# Tuning a nanobody against ModC

Target sequence: MSLSVDIECRVGGDDGFLLRPRWRTDARRVALFGPSGSGKSLTMQAIAGLLRPDRGRIEVSGRVLFDAGARVDVPPRERRLAYLFQDYALFPHLTVRQNIGFGLRRGWLNLHGRRPLPERAQRWVRAFGLGALLDRYPAELSGGQRQRVALARALSTDPGLLLLDEPLSALDAGLRTHMREELAQLQRDIDIPTVLITHDQADVQALADEVFHIAHGEIQGDAERVERGAGA

Starting nanobody sequence: QLQLVESGGGLVQAGGSLRLSCTASGSTFSMGWFRQGPGKEREFVASIFVSSGITYYADSVKGRFTISRDNAKNTLYLQMNSLKSEDTAVYYCAALEEITPGSFQQHWGKGTRVTVSS

Backbone model:
Amino acid sequence: MSLSVDIECRVGGDDGFLLRPRWRTDARRVALFGPSGSGKSLTMQAIAGLLRPDRGRIEVSGRVLFDAGARVDVPPRERRLAYLFQDYALFPHLTVRQNIGFGLRRGWLNLHGRRPLPERAQRWVRAFGLGALLDRYPAELSGGQRQRVALARALSTDPGLLLLDEPLSALDAGLRTHMREELAQLQRDIDIPTVLITHDQADVQALADEVFHIAHGEIQGDAERVERGAGA
Amino acid sequence: QLQLVESGGGLVQAGGSLRLSCTASGSTFSMGWFRQGPGKEREFVASIFVSSGITYYADSVKGRFTISRDNAKNTLYLQMNSLKSEDTAVYYCAALEEITPGSFQQHWGKGTRVTVSS
Repeated sequence: MSLSVDIECRVGGDDGFLLRPRWRTDARRVALFGPSGSGKSLTMQAIAGLLRPDRGRIEVSGRVLFDAGARVDVPPRERRLAYLFQDYALFPHLTVRQNIGFGLRRGWLNLHGRRPLPERAQRWVRAFGLGALLDRYPAELSGGQRQRVALARALSTDPGLLLLDEPLSALDAGLRTHMREELAQLQRDIDIPTVLITHDQADVQALADEVFHIAHGEIQGDAERVERGAGA
Repeated sequence: QLQLVESGGGLVQAGGSLRLSCTASGSTFSMGWFRQGPGKEREFVASIFVSSGITYYADSVKGRFTISRDNAKNTLYLQMNSLKSEDTAVYYCAALEEITPGSFQQHWGKGTRVTVSS
């Protein structure tokens, strides 16, 4: 994967926060690490098209998503990315099959039919071990199983980039450790590049190949390589 | 970010009625109501898909509660009839925003309390 971000954005008016992340990577799994308020979520929102920069350029795998000078601003729906939030946002009154079906362009039309999931969704159902769970509801699932369903739904759109926005931060410490291990295992089956934002070093060690540190809206120094062999 | 503001809670006699409202500050894919009774986990009550108008209800409220939406006001309603003591809870408005195809963000209101007295 090739990801290049070189933008400037003032958020919150003239006296607001100045976001100026400048970084480039070819790593497959990248973390953006920093404290609350550092600009990590704003940077991910800019990549997703949820925050429009004032200046600069964003490029993913040779595709320009934003360029102020060239007047390029690809809408979020056309950026071909998956965005996983910490609460997974499953429909509790729908089955696993129905929830995954919303990753498909006509997913809501499939709610009333008995149509099997198409092959691209079935791939993720198999990879994440969801086959026996397809007719269950989210309340019948573990936290790890709900995470798998949300990932399968998002990945069924065949995205080119996976964005993980503090995926574990809302969990208590015991559950967080377990869910981190689950997510690390699932990541072995995910064959697209990922960008993770986190303030937790354990997330970096488990889920990333490279890390960039961000503070005060700016990238601090060069990428650090994450050495997985010593702790893996 | 997307804001959800509930209103309409209060004290009501068993067998009575209340109407809850929730105003959203922006576009939503789906809206719904959840509730949390004393010492209980939060549970689903009802939902509506914004574009299609398709509705879903928990079995415990079918026939007594009606979910609806005023598109012009971007406001969700829950008409609660034939209220029972078991319906006593904090009621939360919830919305799902579709960020990109297949990727959703959940939003919650602060809740409005409903107390059903016998």

The target is ModC from Betaproteobacteria, the ATP-binding protein of a molybdenum transporter. The site includes a largely hydrophobic loop surface (F85, A89, F91, P92, H93, L94 and L111), with acidic D87 nearby. Target helices contribute P76, R77, F102 and R153, and a strand offers the backbone of L81 to Y83.

All structures and effects on binding described here are computed, not measured. Residues are numbered sequentially along each chain, not by an antibody scheme. Each step makes one or more changes to the parent sequence, meaning the best binder so far.

## Step 1: Q105K

Problem: How would you characterise the impact of Q105K on the bound state?

Solution: The predicted stability of the bound state is essentially unaltered. Binder Q105 rests against target F85, and lysine does likewise. Both side chains have a hydrocarbon stem that can lie on an aromatic ring, which may be why the new charge matters little. The parent sequence keeps Q105.

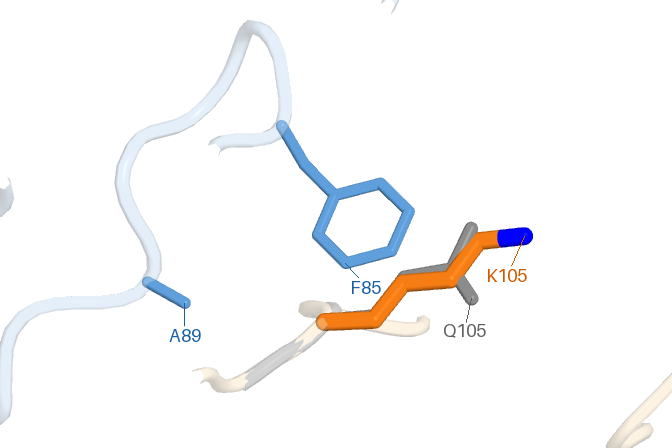
Q105K beside target F85 and A89, with the old side chain in gray, the new one in orange and target residues in blue. Throughout, dashed lines are the polar contacts of just the one model drawn; only those that persist from model to model count as bonds in the text.

## Step 2: T100V + S103N

Problem: Is binding preserved, improved or reduced following T100V + S103N?

Solution: Predicted binding is sharply reduced. In the parent sequence, T100 and S103 hydrogen-bond to the backbone of target L81 and Y83, respectively. After the changes, the binder cannot be placed reliably. Disturbing those bonds is a plausible cause, but neither change can be blamed individually. Both are discarded.

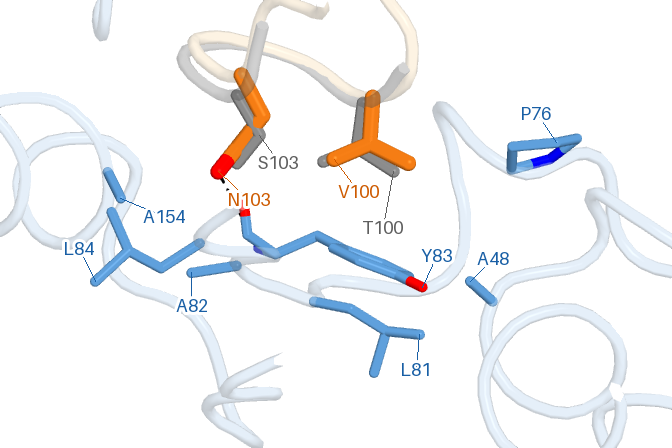
T100V + S103N near target P76, L81, A82 and Y83.

## Step 3: L96T

Problem: Is L96T deleterious to binding?

Solution: No, it is predicted to be advantageous. Binder L96 touches target A89 and F91, whereas the smaller, more polar threonine retains only F91. These contacts do not explain the gain. L96T is carried into the parent sequence.

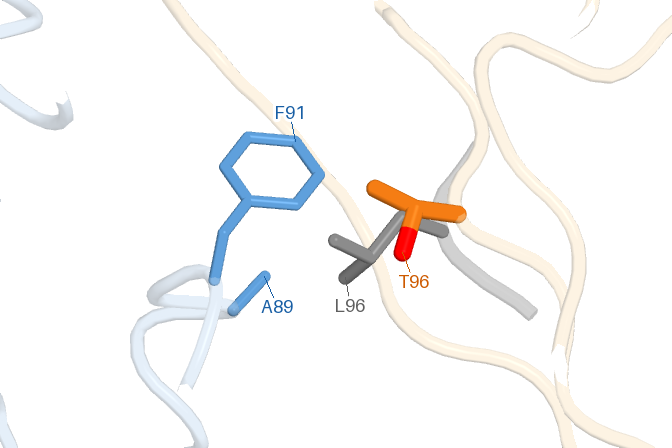
L96T beside target A89 and F91.

## Step 4: Q106D

Problem: Is Q106D bad news for binding?

Solution: Yes, predicted binding suffers badly. Binder Q106 only grazes target D87 and A89, yet with aspartate there is no dependable bound arrangement. The change shortens the side chain and adds a negative charge near an acidic target residue, but without new contacts to inspect, the cause remains open. The parent sequence keeps Q106.

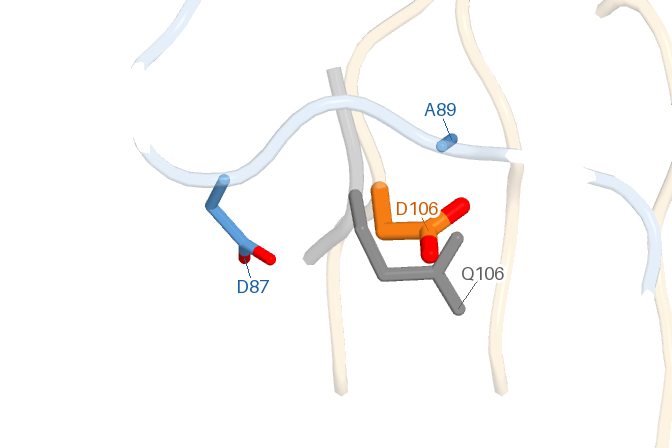
Q106D beside target D87 and A89.

## Step 5: F29Y + T96M

Problem: Which bin fits F29Y + T96M: stronger binder, weaker binder or no change?

Solution: No appreciable change is predicted. Tyrosine at binder position 29 keeps phenylalanine's contacts with target F91 and F102. Methionine at 96 reaches target A89 and L90 as well as F91. The wider contact brings no net gain, though the two changes could be offsetting each other. Neither is kept.

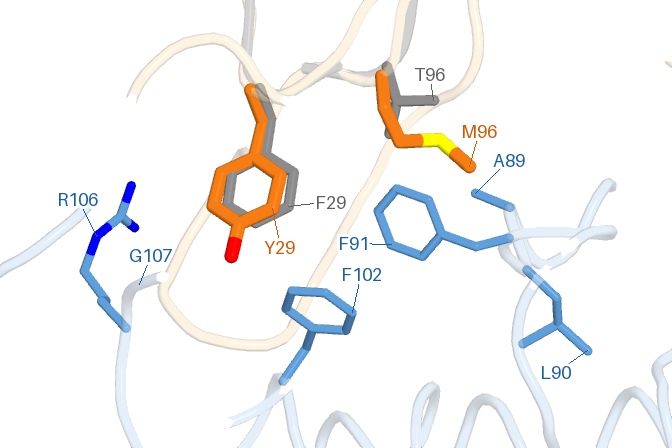
F29Y + T96M near target A89, L90, F91 and F102.

## Step 6: F29T + F49K

Problem: What does F29T + F49K do to the bound state?

Solution: The modelled bound state is destabilised. Binder F29 and F49 both lie against target F91 and F102, and F49 also meets target L111. Afterwards, T29 retains only F102, K49 shifts to target W108, and binder Y56 loses target L94. Breaking up the aromatic cluster probably accounts for the decline, and the pair is dropped.

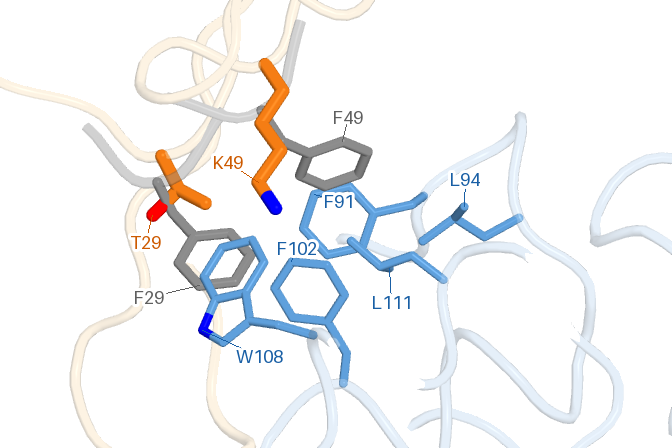
F29T + F49K among target F91, L94, F102, W108 and L111.

## Step 7: Q105K

Problem: With T96 now in the parent sequence, does Q105K preserve, improve or reduce binding?

Solution: Predicted binding is roughly preserved. Lysine again takes over glutamine's contact with target F85. Elsewhere, binder F49 loses touch with target L111 at no evident cost. The parent sequence stays as it is.

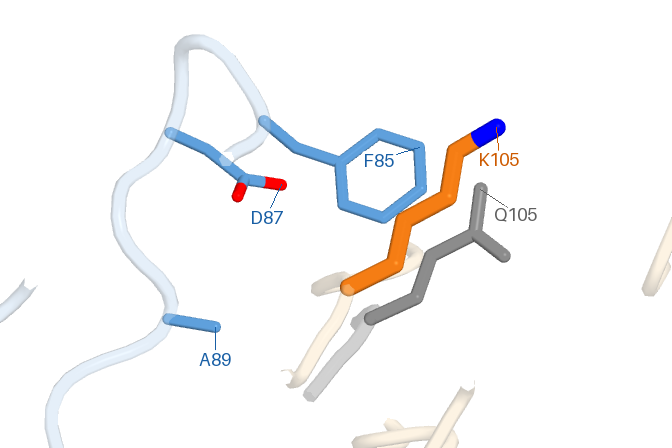
Q105K beside target F85, D87 and A89.

## Step 8: F49R

Problem: Is F49R deleterious to binding?

Solution: Yes, it is predicted to be deleterious. Binder F49 nestles against target F91, F102 and L111, while arginine merely brushes target W108. Binder Y56 again loses target L94. This step isolates position 49 and suggests that a charged side chain is a poor substitute for a ring on this hydrophobic patch. F49 stays.

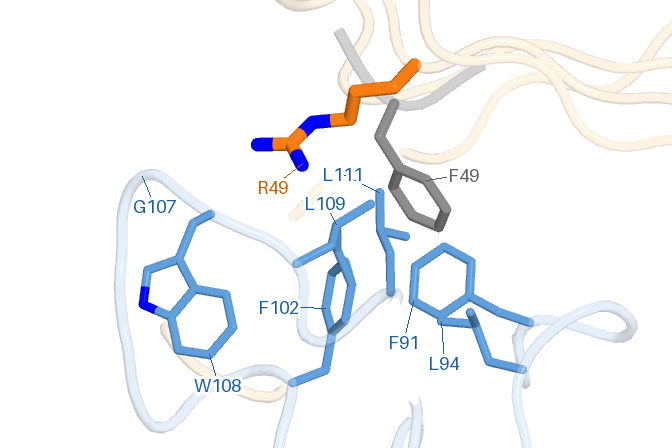
F49R among target F91, L94, F102, W108 and L111.

## Step 9: S30A

Problem: Does S30A spell trouble for binding?

Solution: No, the prediction is about neutral. Serine and alanine at binder position 30 both make only glancing contact with target F91, so the hydroxyl appears to contribute little. The change is not carried forward.

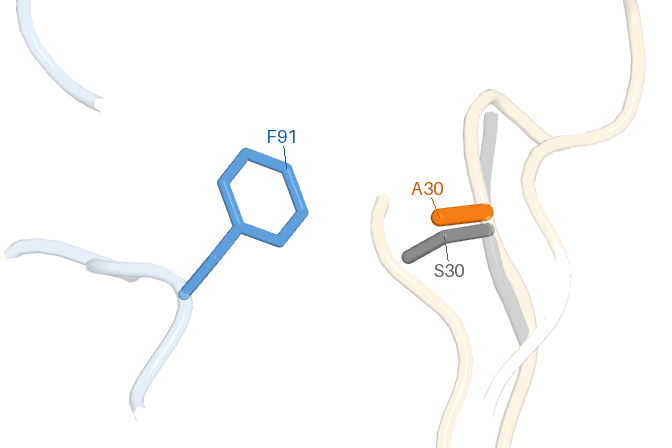
S30A beside target F91.

## Step 10: I54R

Problem: Does I54R give a stronger binder, a weaker binder or no change?

Solution: Computed binding shows essentially no change. Binder I54 leans on target L111, whereas arginine hydrogen-bonds to target H112 instead. The polar contact may roughly repay the lost hydrophobic one. The parent sequence keeps I54.

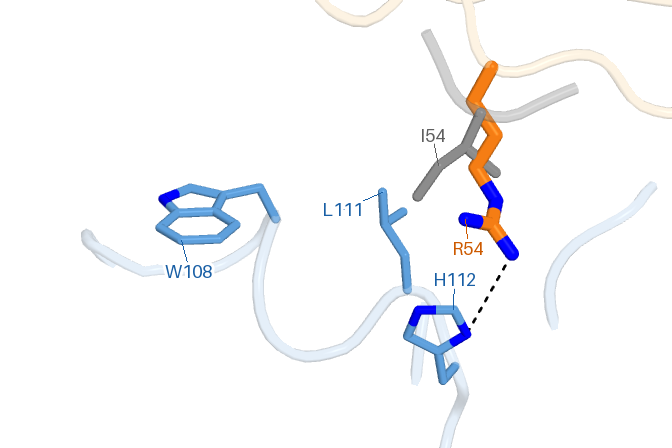
I54R near target W108, L111 and H112.

## Step 11: F29P + I99N

Problem: How does F29P + I99N affect the bound state?

Solution: The bound state is predicted to be destabilised. Proline at binder position 29 gives up target F91 and F102 and finds no lasting partner, although binder S30 now settles against F91. Asparagine at 99 keeps isoleucine's contacts with target L50 and F85, but sets a polar amide against nonpolar groups. Either the missing ring or that mismatch could be responsible. Neither change is kept.

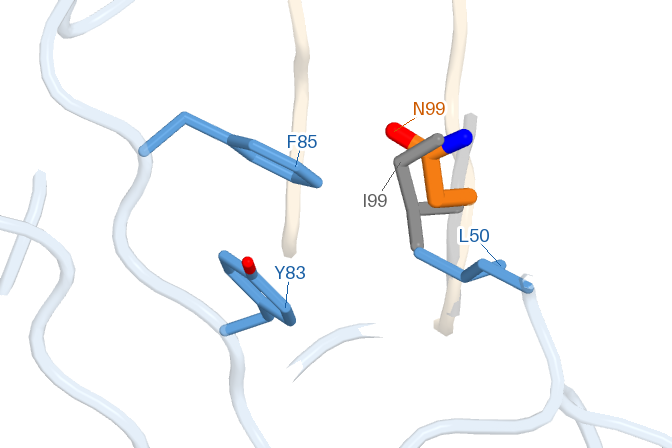
I99N near target L50, Y83 and F85.

## Step 12: S30G + I54T

Problem: Is binding preserved, improved or reduced following S30G + I54T?

Solution: Predicted binding is reduced. Binder S30 skims target F91 and binder I54 touches target L111, but neither replacement holds a consistent contact. Threonine may lose hydrophobic contact without the compensation arginine offers, and glycine may loosen its loop. Their effects cannot be separated here, and both are discarded.

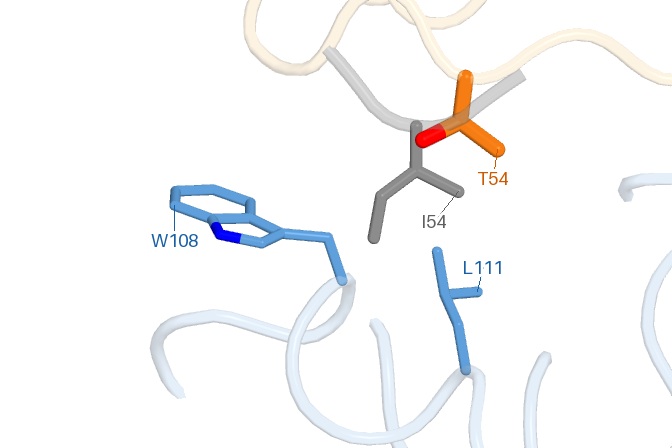
I54T near target W108 and L111.

## Step 13: F49H + Y56R

Problem: Is F49H + Y56R deleterious to binding?

Solution: Yes, the predicted loss is large. Histidine at binder position 49 keeps target F102 and picks up W108, but loses F91 and L111. Arginine at 56 keeps target H93 and hydrogen-bonds to the backbone of L111, but gives up tyrosine's contact with L94. Making both positions more polar probably sacrifices more packing than the bond can restore. The pair is dropped.

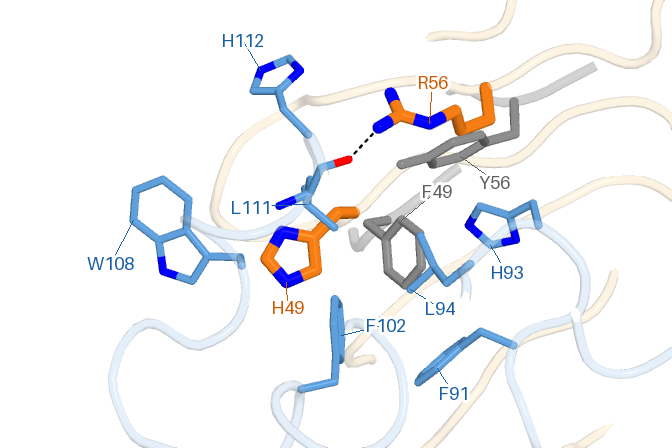
F49H + Y56R among target F91, H93, L94, F102, W108 and L111.

## Step 14: T100I

Problem: Is T100I bad news for binding?

Solution: No, it is predicted to be about neutral. Binder T100 touches target P76 and hydrogen-bonds to the backbone of L81. Isoleucine loses that bond but lies against target P76, L81, A82 and Y83, which may compensate. This hints that the loss in step 2 involves S103N, although valine need not behave like isoleucine. T100 stays.

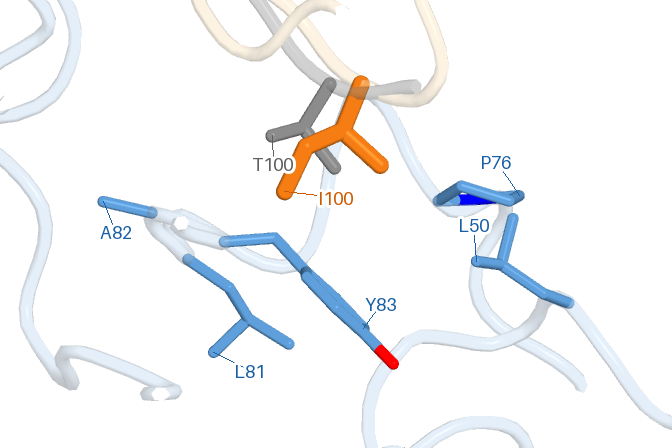
T100I near target P76, L81, A82 and Y83.

## Step 15: T96W + Q106E

Problem: Which bin fits T96W + Q106E: stronger binder, weaker binder or no change?

Solution: A stronger binder is predicted. Where binder T96 touches only target F91, tryptophan spreads across A89, F91 and P92 and hydrogen-bonds to the backbone of L90. Glutamate at 106 sits more firmly against target D87 and A89 than glutamine does, bringing like charges close together. Binder S47 also gains packing against target H93.

The tryptophan's contacts are a plausible source of the gain, but neither change is tested alone. Since this design accommodates glutamate, charge alone seems unlikely to explain step 4. Both changes are carried forward.

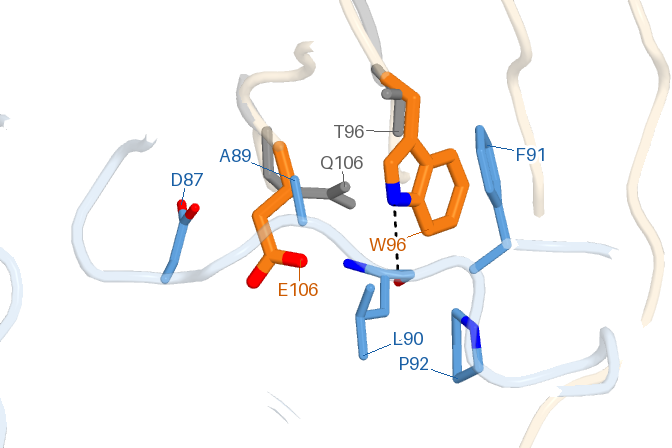
T96W + Q106E beside target D87, A89, L90, F91 and P92.

## The resulting design

The best design comes from step 15 and differs from the start by L96W + Q106E. It is predicted to bind far better than the starting nanobody, and its interface is modelled with confidence.

Final sequence: QLQLVESGGGLVQAGGSLRLSCTASGSTFSMGWFRQGPGKEREFVASIFVSSGITYYADSVKGRFTISRDNAKNTLYLQMNSLKSEDTAVYYCAAWEEITPGSFQEHWGKGTRVTVSS

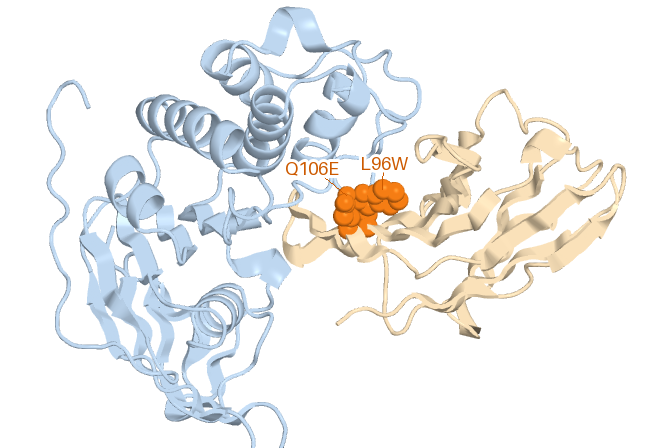
The whole final complex, with the target in pale blue, the binder in pale orange and the side chains that differ from the start as orange spheres.

## What this target wants from a binder

The predictions favor aromatic side chains around target F91 and F102. Binder F49 has the clearest support, and F29 and the untested F104 share that patch. Binder Y56 and I54 extend the interface over target H93, L94 and L111. At position 96, the best design uses tryptophan, paired with E106, to combine broad packing with a backbone hydrogen bond. Size alone is no guide there, since threonine outperforms leucine.

Along the target strand, the favored design keeps small hydroxyl side chains at binder positions 100 and 103, though isoleucine also serves at 100. Nonpolar binder I99 covers target L50 and F85, and binder E98, never varied, forms a salt bridge with target R77. Q105K, S30A and I54R each make little predicted difference.

The predictions argue against a positive charge at binder position 49 and aspartate at 106. On the weaker evidence of paired changes, they also disfavor losing the aromatic ring at 29 or 56, replacing both strand-binding hydroxyls, and trimming positions 30 and 54 together.